# Side-chain replacements in a minibinder against 12-oxophytodienoate reductase

The binder covers an exposed strand, a neighbouring helical face and adjoining loops of 12-oxophytodienoate reductase from the Terrabacteria group, possibly one domain of the enzyme. All structures are computed, and the binding changes come from a model's assessment of each interface rather than from measurement.

Target sequence: MHAEGGCIVVQLMHTGRISHPDNTPHQRTPVAPSAIQPKGVMFTTGGPQEMPVPRALTADEITGVVDEFRYVAAAAVAAGFDGVEIHGANGYLLHQFLSANANNRTDQYGGSVTNRIRFTAEVTSAVASEIGADRTGLRISPGNRSN

Starting binder, 94 residues: ERSADFEVTPSPDGRGLRIVVTLTDDDGRRVRIDRDLDLLPDPGRRLYPRTFPARRVSDDVFQRAVIVILDDEGDDDPDRIPTIIIMTITAFRR

Predicted complex (target, then binder):
């Protein structure tokens, strides 16, 4: 694969609250660090609709999401991808945990800066431990001033 | 003319996605990348992939987004969190 002269990498992103149930197979309520409604509409089969108030993840569910990032990253490298980048910007799930505007949790994932970065650190660490730091990247709001 | 052709199809065993990218340079030379992702971590989960059109990011770099949703086959637990991870696949020549 590496001898073929091509390179293939994958960015992994979880939308968090930037989602709508009509775009899921079972009408799932979006999840987020906190039940704080995003502003805006999302295109669905019924046209543009406001995104709903998301459901706040429990701490146990956060662990599950970390494991899902780890699993998908492992699957990509096992399939022969050259690297994995974790999307931590643009108002999606990781960024939602970082932002005080989207994260009003009172547990170990909210409040202080240390707590708010914890989820991003856990995802990044889990992926890097799984596939190696040399194959792991993290995108944080580089050059996106609207975040 | 530089181009890319992305094929994203279900794996034959139903456990994931096969991603085939053919990169063609100005001389018509081709590089083929073929990857078979095994994405099904748990029994009772099913893949619901949705792909978006490929796009050129720069002269030699191409991307395609794929939404990977792993959810129960049915709706047995309405509070179960589906795995919703968007994979943006980037391919380029070395």
């Amino acid at each position: 694969m590496h001898a073929e002269g091509g390179c293939i990498v994958v960015q992994l992103m979880h939308t968090g609250r930037i989602s709508h149930p009509d775009n899921t197979p079972h009408q799932r309520t979006p999840v987020a660090p906190s039940a704080i409604q995003p502003k805006g509409v999302m295109f669905t089969t019924g046209g543009p609709q406001e995104m709903p108030v998301p459901r706040a993840l429990t701490a146990d569910e956060i662990t599950g999401v970390v494991d899902e990032f780890r699993y998908v990253a492992a699957a990509a490298v096992a399939a022969g991808f050259d690297g994995v980048e974790i999307h931590g910007a643009n108002g999606y799930l990781l960024h939602q945990f970082l932002s005080a505007n989207a994260n009003n949790r009172t547990d170990q994932y909210g409040g202080s800066v240390t707590n708010r970065i914890r989820f991003t650190a856990e995802v990044t660490s889990a992926v890097a431990s799984e596939i190696g730091a040399d194959r792991t990247g993290l995108r944080i709001s580089p050059g996106n001033r609207s975040n | 003319e530089r181009s890319a052709d992305f094929e994203v199809t279900p794996s034959p065993d139903g456990r994931g996605l096969r991603i085939v990218v053919t990169l063609t340079d100005d001389d018509g030379r081709r590089v083929r990348i073929d990857r078979d992702l095994d994405l099904l971590p748990d029994p009772g989960r099913r893949l619901y992939p949705r792909t978006f059109p490929a796009r050129r990011v720069s002269d030699d770099v191409f991307q395609r987004a794929v939404i990977v949703i792993l959810d129960d086959e049915g709706d047995d637990d309405p509070d179960r969190i589906p795995t919703i991870i968007i994979m943006t696949i980037t391919a380029f020549r070395r």

The binder's seventh strand pairs with the target strand from Cys7 to Met13, while its third strand reaches the helix. Each mutant is made from, and compared with, the baseline, the best design so far. Replacements are always in the binder.

## The helical face

The predicted binding call for Asp38→Pro with Pro41→Arg is no change. On the third strand, Pro38 trades a backbone hydrogen bond to target Tyr71 for packing on Ala75. In the following loop, Arg41 still rests on Tyr71 and forms salt bridges with target Asp67 and Glu68, but approaches the like-charged Arg70. Gains and losses may cancel, and the baseline stands.

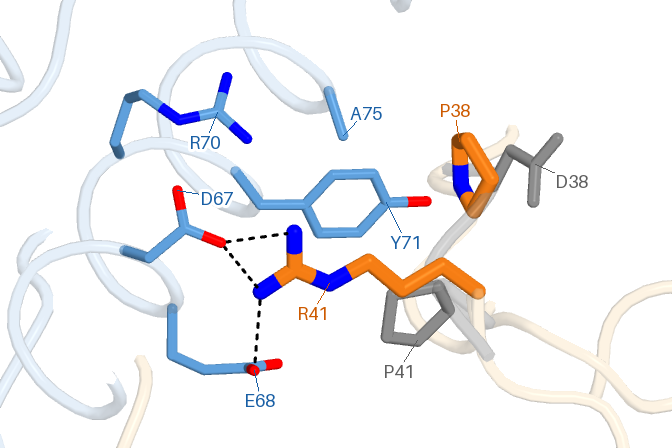
Pro41→Arg and Asp38→Pro beside target Asp67, Glu68, Arg70, Tyr71 and Ala75, with old side chains gray, new ones orange and target residues blue. In every panel, a dashed line is a polar contact in that particular model; the description keeps to bonds found in a majority of the models.

When Pro41→Arg is applied with Phe92→Arg, contact with the target should persist unchanged. Arg41 again adds a salt bridge to target Glu68. On the seventh strand, Arg92 keeps the backbone pairing with target Cys7 but loses the phenylalanine's packing there. Exposed salt bridges often yield little, because the charges must shed water. Neither replacement is kept.

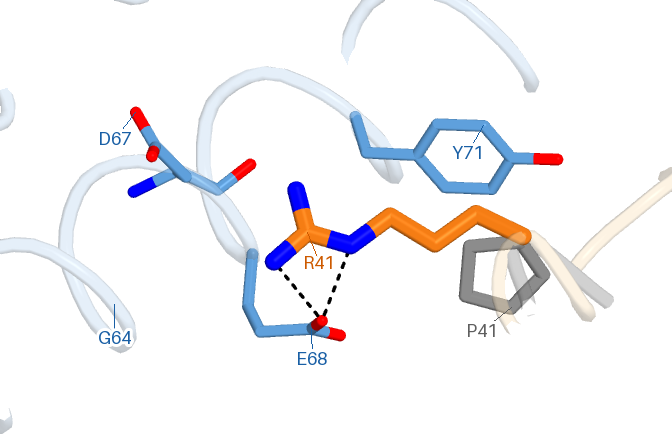
Pro41→Arg near target Asp67, Glu68 and Tyr71.

Modelled binding with Asp36→Thr holds. Either side chain at this third-strand position only grazes target Ala79, so the charge probably matters little.

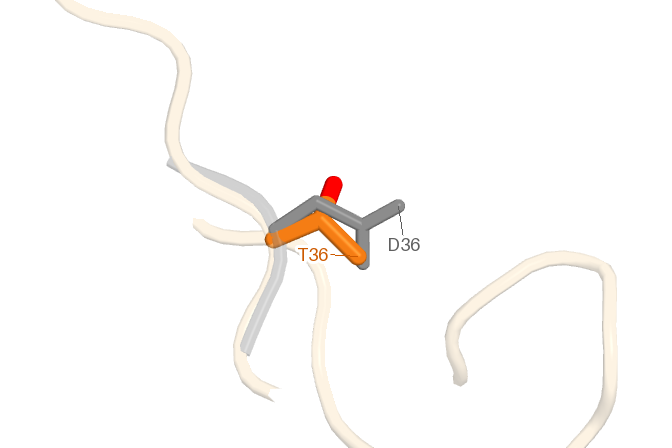
Asp36→Thr, with no target residue close enough to draw.

Predicted affinity for the neighbouring Arg35→Asn mutant goes down. Arginine lies along target Ile8, Ala79, Gly80 and Phe81, hydrogen-bonds to the Gly80 backbone and forms a salt bridge with Glu4. Asparagine still touches Ala79 and Phe81 and bonds to the Ala79 backbone, but no longer reaches Ile8 or Glu4. The site appears to reward length and positive charge, and Arg35 stays.

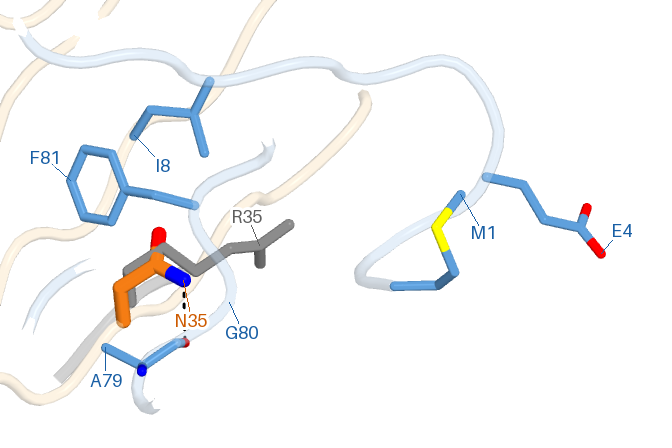
Arg35→Asn among target Glu4, Ile8, Ala79, Gly80 and Phe81.

## The paired strand and the periphery

With Arg55→Glu, the computed interaction is undisturbed. This position on the binder's fifth strand makes no stable contact with the target before or after, which probably explains why charge reversal is tolerated.

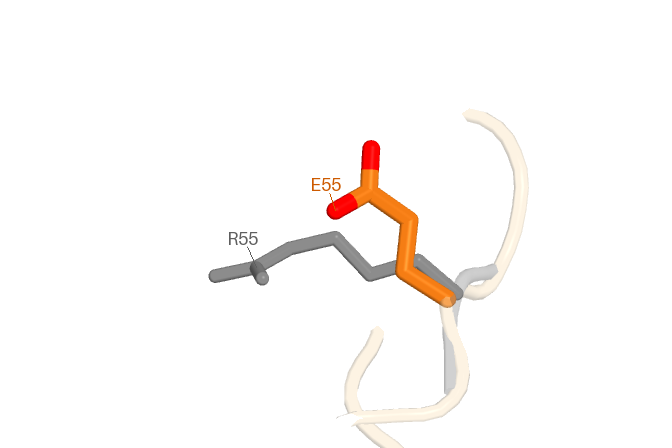
Arg55→Glu, with no target residue within drawing range.

The predicted call for Val31→Gln with Ile33→Leu, both on the third strand, is no change. Gln31 exchanges packing on target Gly5 for a hydrogen bond to the Gly6 backbone. Leu33 covers target Gly6 and Ile8 just as isoleucine does, so the hydrophobic contact is conserved.

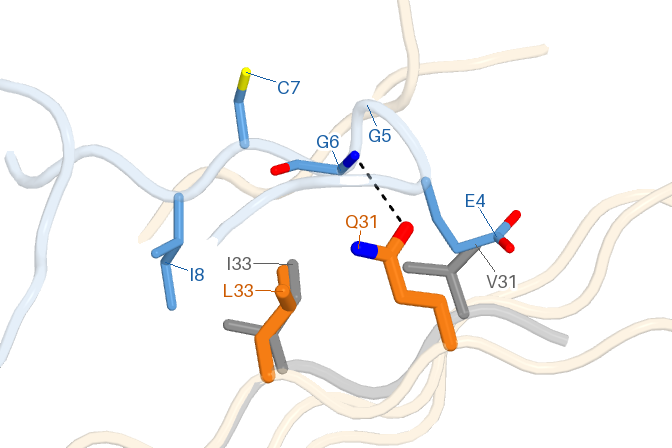
Val31→Gln and Ile33→Leu along target Glu4 through Ile8.

When Ile85→Leu is applied to the seventh strand, binding is expected to stay the same. Isoleucine contacts target Leu12 and Val72, whereas leucine keeps Val72 and shifts toward His14 and Phe69. This largely nonpolar patch between strand and helix seems to accept either shape. The starting design remains the baseline.

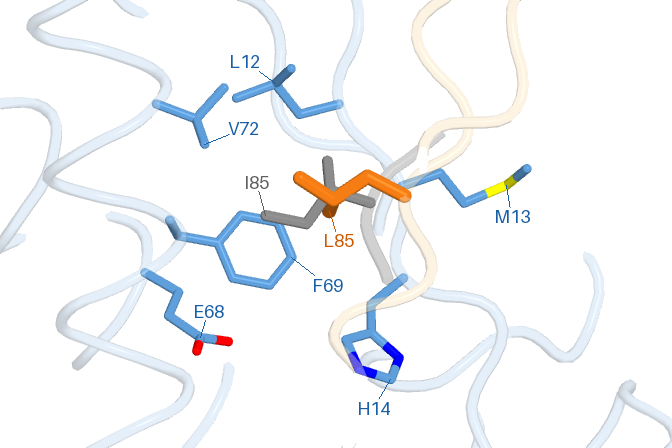
Ile85→Leu among target Leu12, His14, Phe69 and Val72.

## The target's loops

Computed binding with Asp79→Glu holds. In the binder loop preceding the seventh strand, Asp79 hydrogen-bonds through its backbone to target Arg55, which the glutamate only brushes. Losing that bond has no evident cost, and the replacement is not kept.

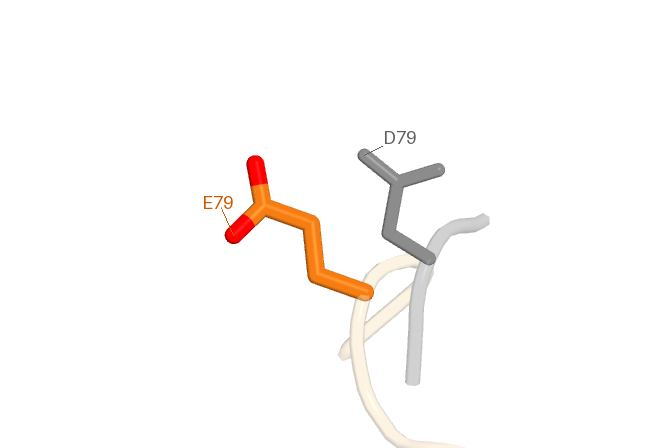
Asp79→Glu, with no target residue near enough to show.

Predicted affinity for the Pro82→Trp mutant, in the same loop, stays the same. Proline rests on target Arg28. Tryptophan also reaches Thr24 and hydrogen-bonds to the Thr29 backbone, while binder Ile81 loses touch with target Val31. The added contacts bring no net benefit, so proline remains.

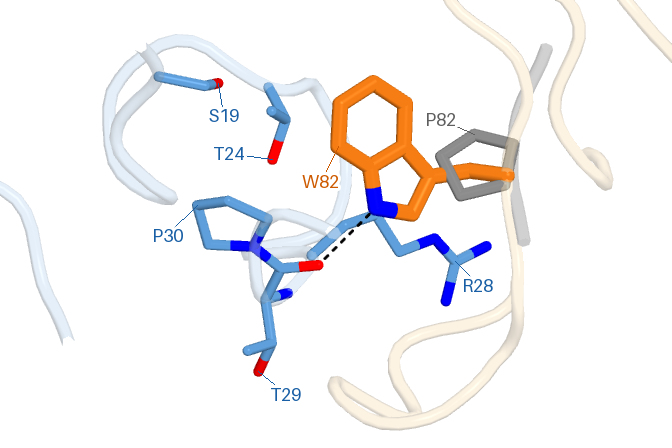
Pro82→Trp beside target Thr24, Arg28 and Thr29.

Due to Ile67→Arg with Arg93→Leu, the modelled interaction is reinforced. On the sixth strand, Ile67 has no lasting target contact, but the longer arginine donates a hydrogen bond to the backbone of target Asn23. Nearby, binder Ile69 gains packing on target Thr24. On the seventh strand, Arg93 skims target Gly5, and leucine skims Gly5 and Gly6. A firmer hold on the loop is a plausible cause, although neither replacement is tested alone. Both enter the baseline.

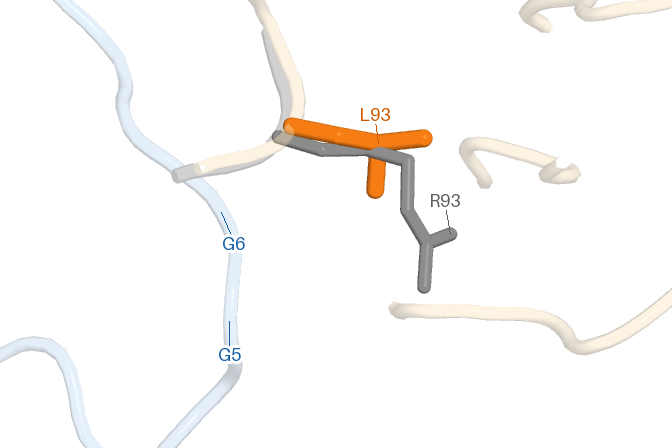
Arg93→Leu next to target Gly5 and Gly6.

The predicted binding call for Ile81→Leu is a gain. In the current baseline, this loop isoleucine packs only on target Glu61. Leucine also meets target Val31 and Leu57, restoring contacts present in the starting design, and binder Asp75 and Pro78 add backbone hydrogen bonds to target Arg28 and Thr29. Branching farther from the backbone may let leucine fit this hydrophobic patch better. Leu81 is carried forward.

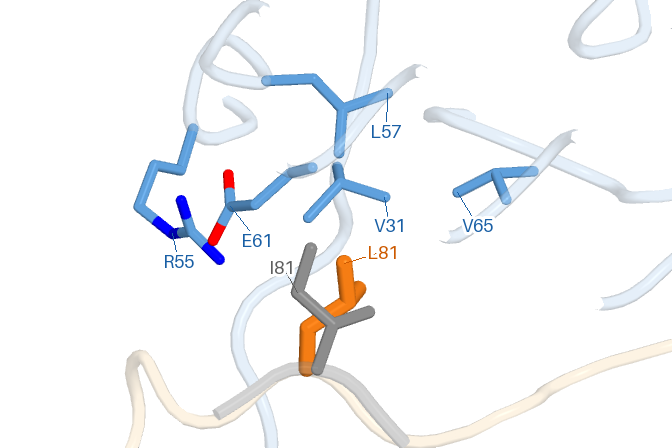
Ile81→Leu against target Val31, Leu57, Glu61 and Val65.

## The helix and the loop around Pro25

When Leu39→Asp is applied, contact with the target should weaken greatly. Leu39, just past the third strand, hydrogen-bonds through its backbone to target Tyr71. Aspartate makes no persistent contact, the binder shifts position, and binder Pro41 also leaves Tyr71. Since the lost bond belongs to the backbone, the effect is probably indirect: a charge may be unable to seat this loop against a largely nonpolar helical face. Leu39 stays.

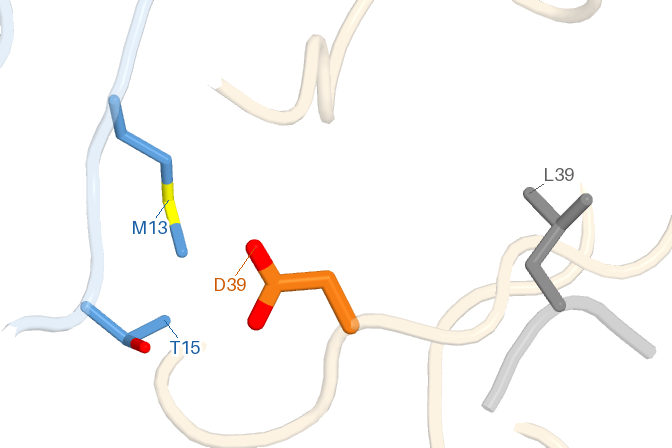
Leu39→Asp with target Met13 and Thr15, the old binder superimposed on the new pose.

Modelled binding with Tyr48→His, on the fourth strand, worsens. Tyrosine packs on target Pro25 and hydrogen-bonds to His26, while the shorter histidine keeps only the packing. Binder Asp75 also loses its salt bridge to target Arg28, and binder Ile89 its contact with target Phe81. Tyrosine's reach may help hold the loop, and it is retained.

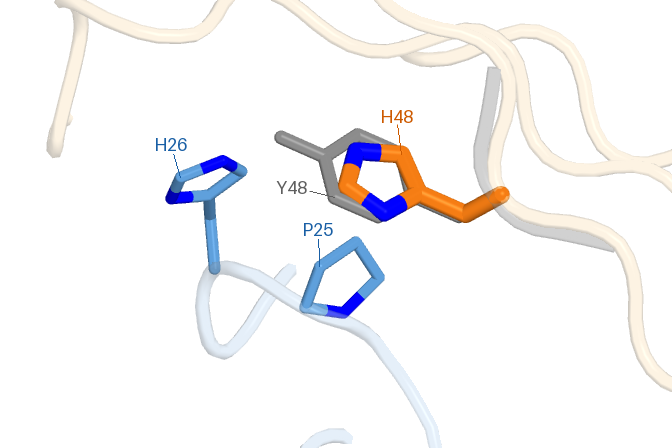
Tyr48→His beside target Pro25 and His26.

Predicted affinity for the mutant combining Asp38→Tyr and Ile85→Asn goes down sharply. The model finds no reliable placement for this binder, so its contacts cannot be read. In the baseline, Asp38 lightly touches target Tyr71 and Ala75, while Ile85 sits against Leu12, Phe69 and Val72. Burying a polar amide where isoleucine and leucine both fit is a likely problem, but the bulky tyrosine could also contribute. Both are discarded.

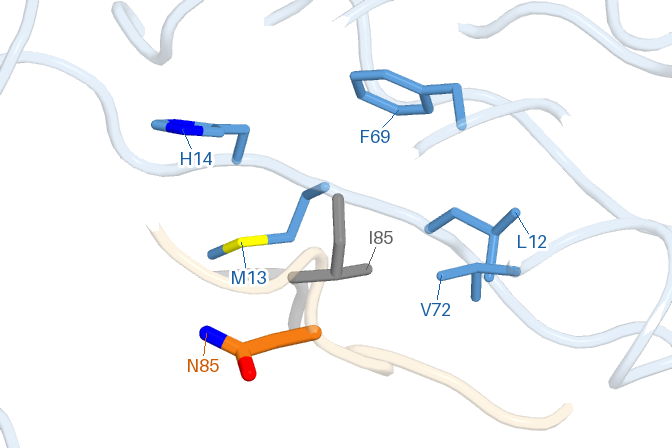
Ile85→Asn with target Leu12, Met13, His14, Phe69 and Val72.

With Leu40→Phe and Asp72→Tyr, the computed interaction is undisturbed. Before and after, loop position 40 only grazes target Tyr71, and sixth-strand position 72 only grazes His26 and Arg28. Binder Tyr48 trades its hydrogen bond to target His26 for packing, while binder Asp71 gains such a bond. The new rings find little to engage, and the baseline stands.

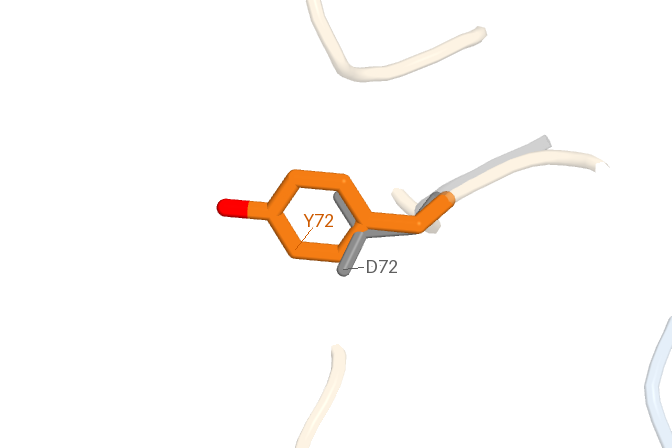
Asp72→Tyr, with no target residue close enough to appear.

The predicted call for Leu37→Ile with Ile69→Phe is a loss. On the third strand, Ile37 keeps target Ala75 and Ala76 but exchanges Phe81 for Ala79, which binder Arg35 no longer packs against. On the sixth strand, Phe69 meets target Thr24 and Pro25 as isoleucine does. Shallower packing at position 37 could explain the decline, but the two replacements are not separated, and neither is kept.

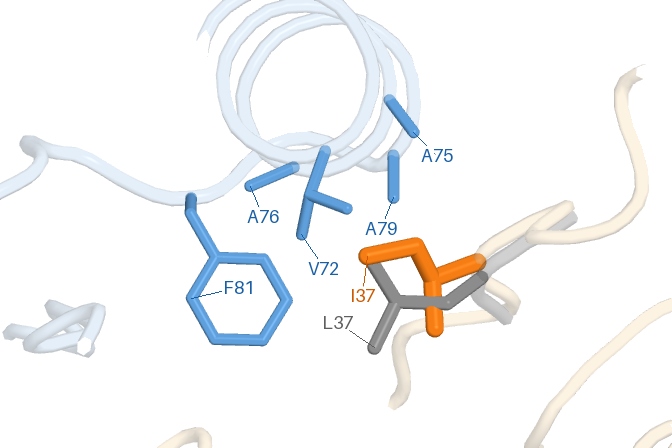
Leu37→Ile facing target Val72, Ala75, Ala76, Ala79 and Phe81.

## What the target favors

The best design carries Ile67→Arg, Ile81→Leu and Arg93→Leu. It is predicted to bind far better than the starting design, with a confidently modelled interface.

Final binder: ERSADFEVTPSPDGRGLRIVVTLTDDDGRRVRIDRDLDLLPDPGRRLYPRTFPARRVSDDVFQRAVRVILDDEGDDDPDRLPTIIIMTITAFLR

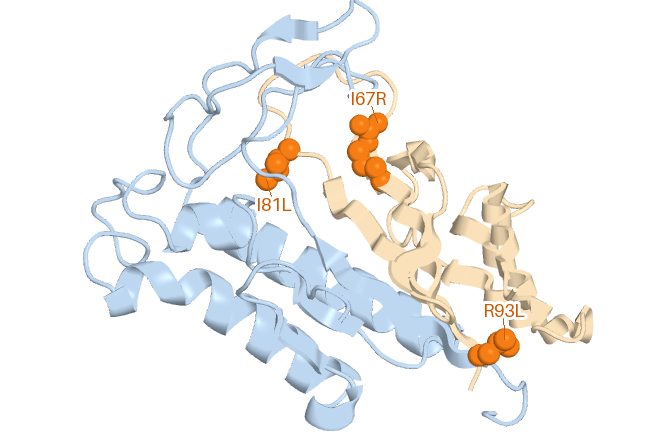
The final complex, with the target pale blue, the binder pale orange and side chains that differ from the start as orange spheres.

The predictions favor a binder that pairs its backbone with the target's exposed strand, here through Ile86, Thr88, Thr90 and Phe92, and covers the adjacent nonpolar surface. They favor an aliphatic side chain at binder position 85, toward target Phe69 and Val72, and leucine at 39 and probably 37 along the helix. Leucine at 81 suits the patch formed by target Val31 and Leu57.

At the edges, the predictions favor long side chains with polar tips: binder Arg35 toward target Glu4, Tyr48 toward Pro25 and His26, and probably Arg67 toward Asn23, whose benefit is seen only together with Leu93.

They disfavor shortening binder residues 35 or 48, placing a negative charge at 39 and, less certainly, making 85 polar. Extra salt bridges from position 41, added bulk at 40, 72 or 82, and the replacements tried at 36, 55 and 79 bring no predicted benefit in the mutants examined.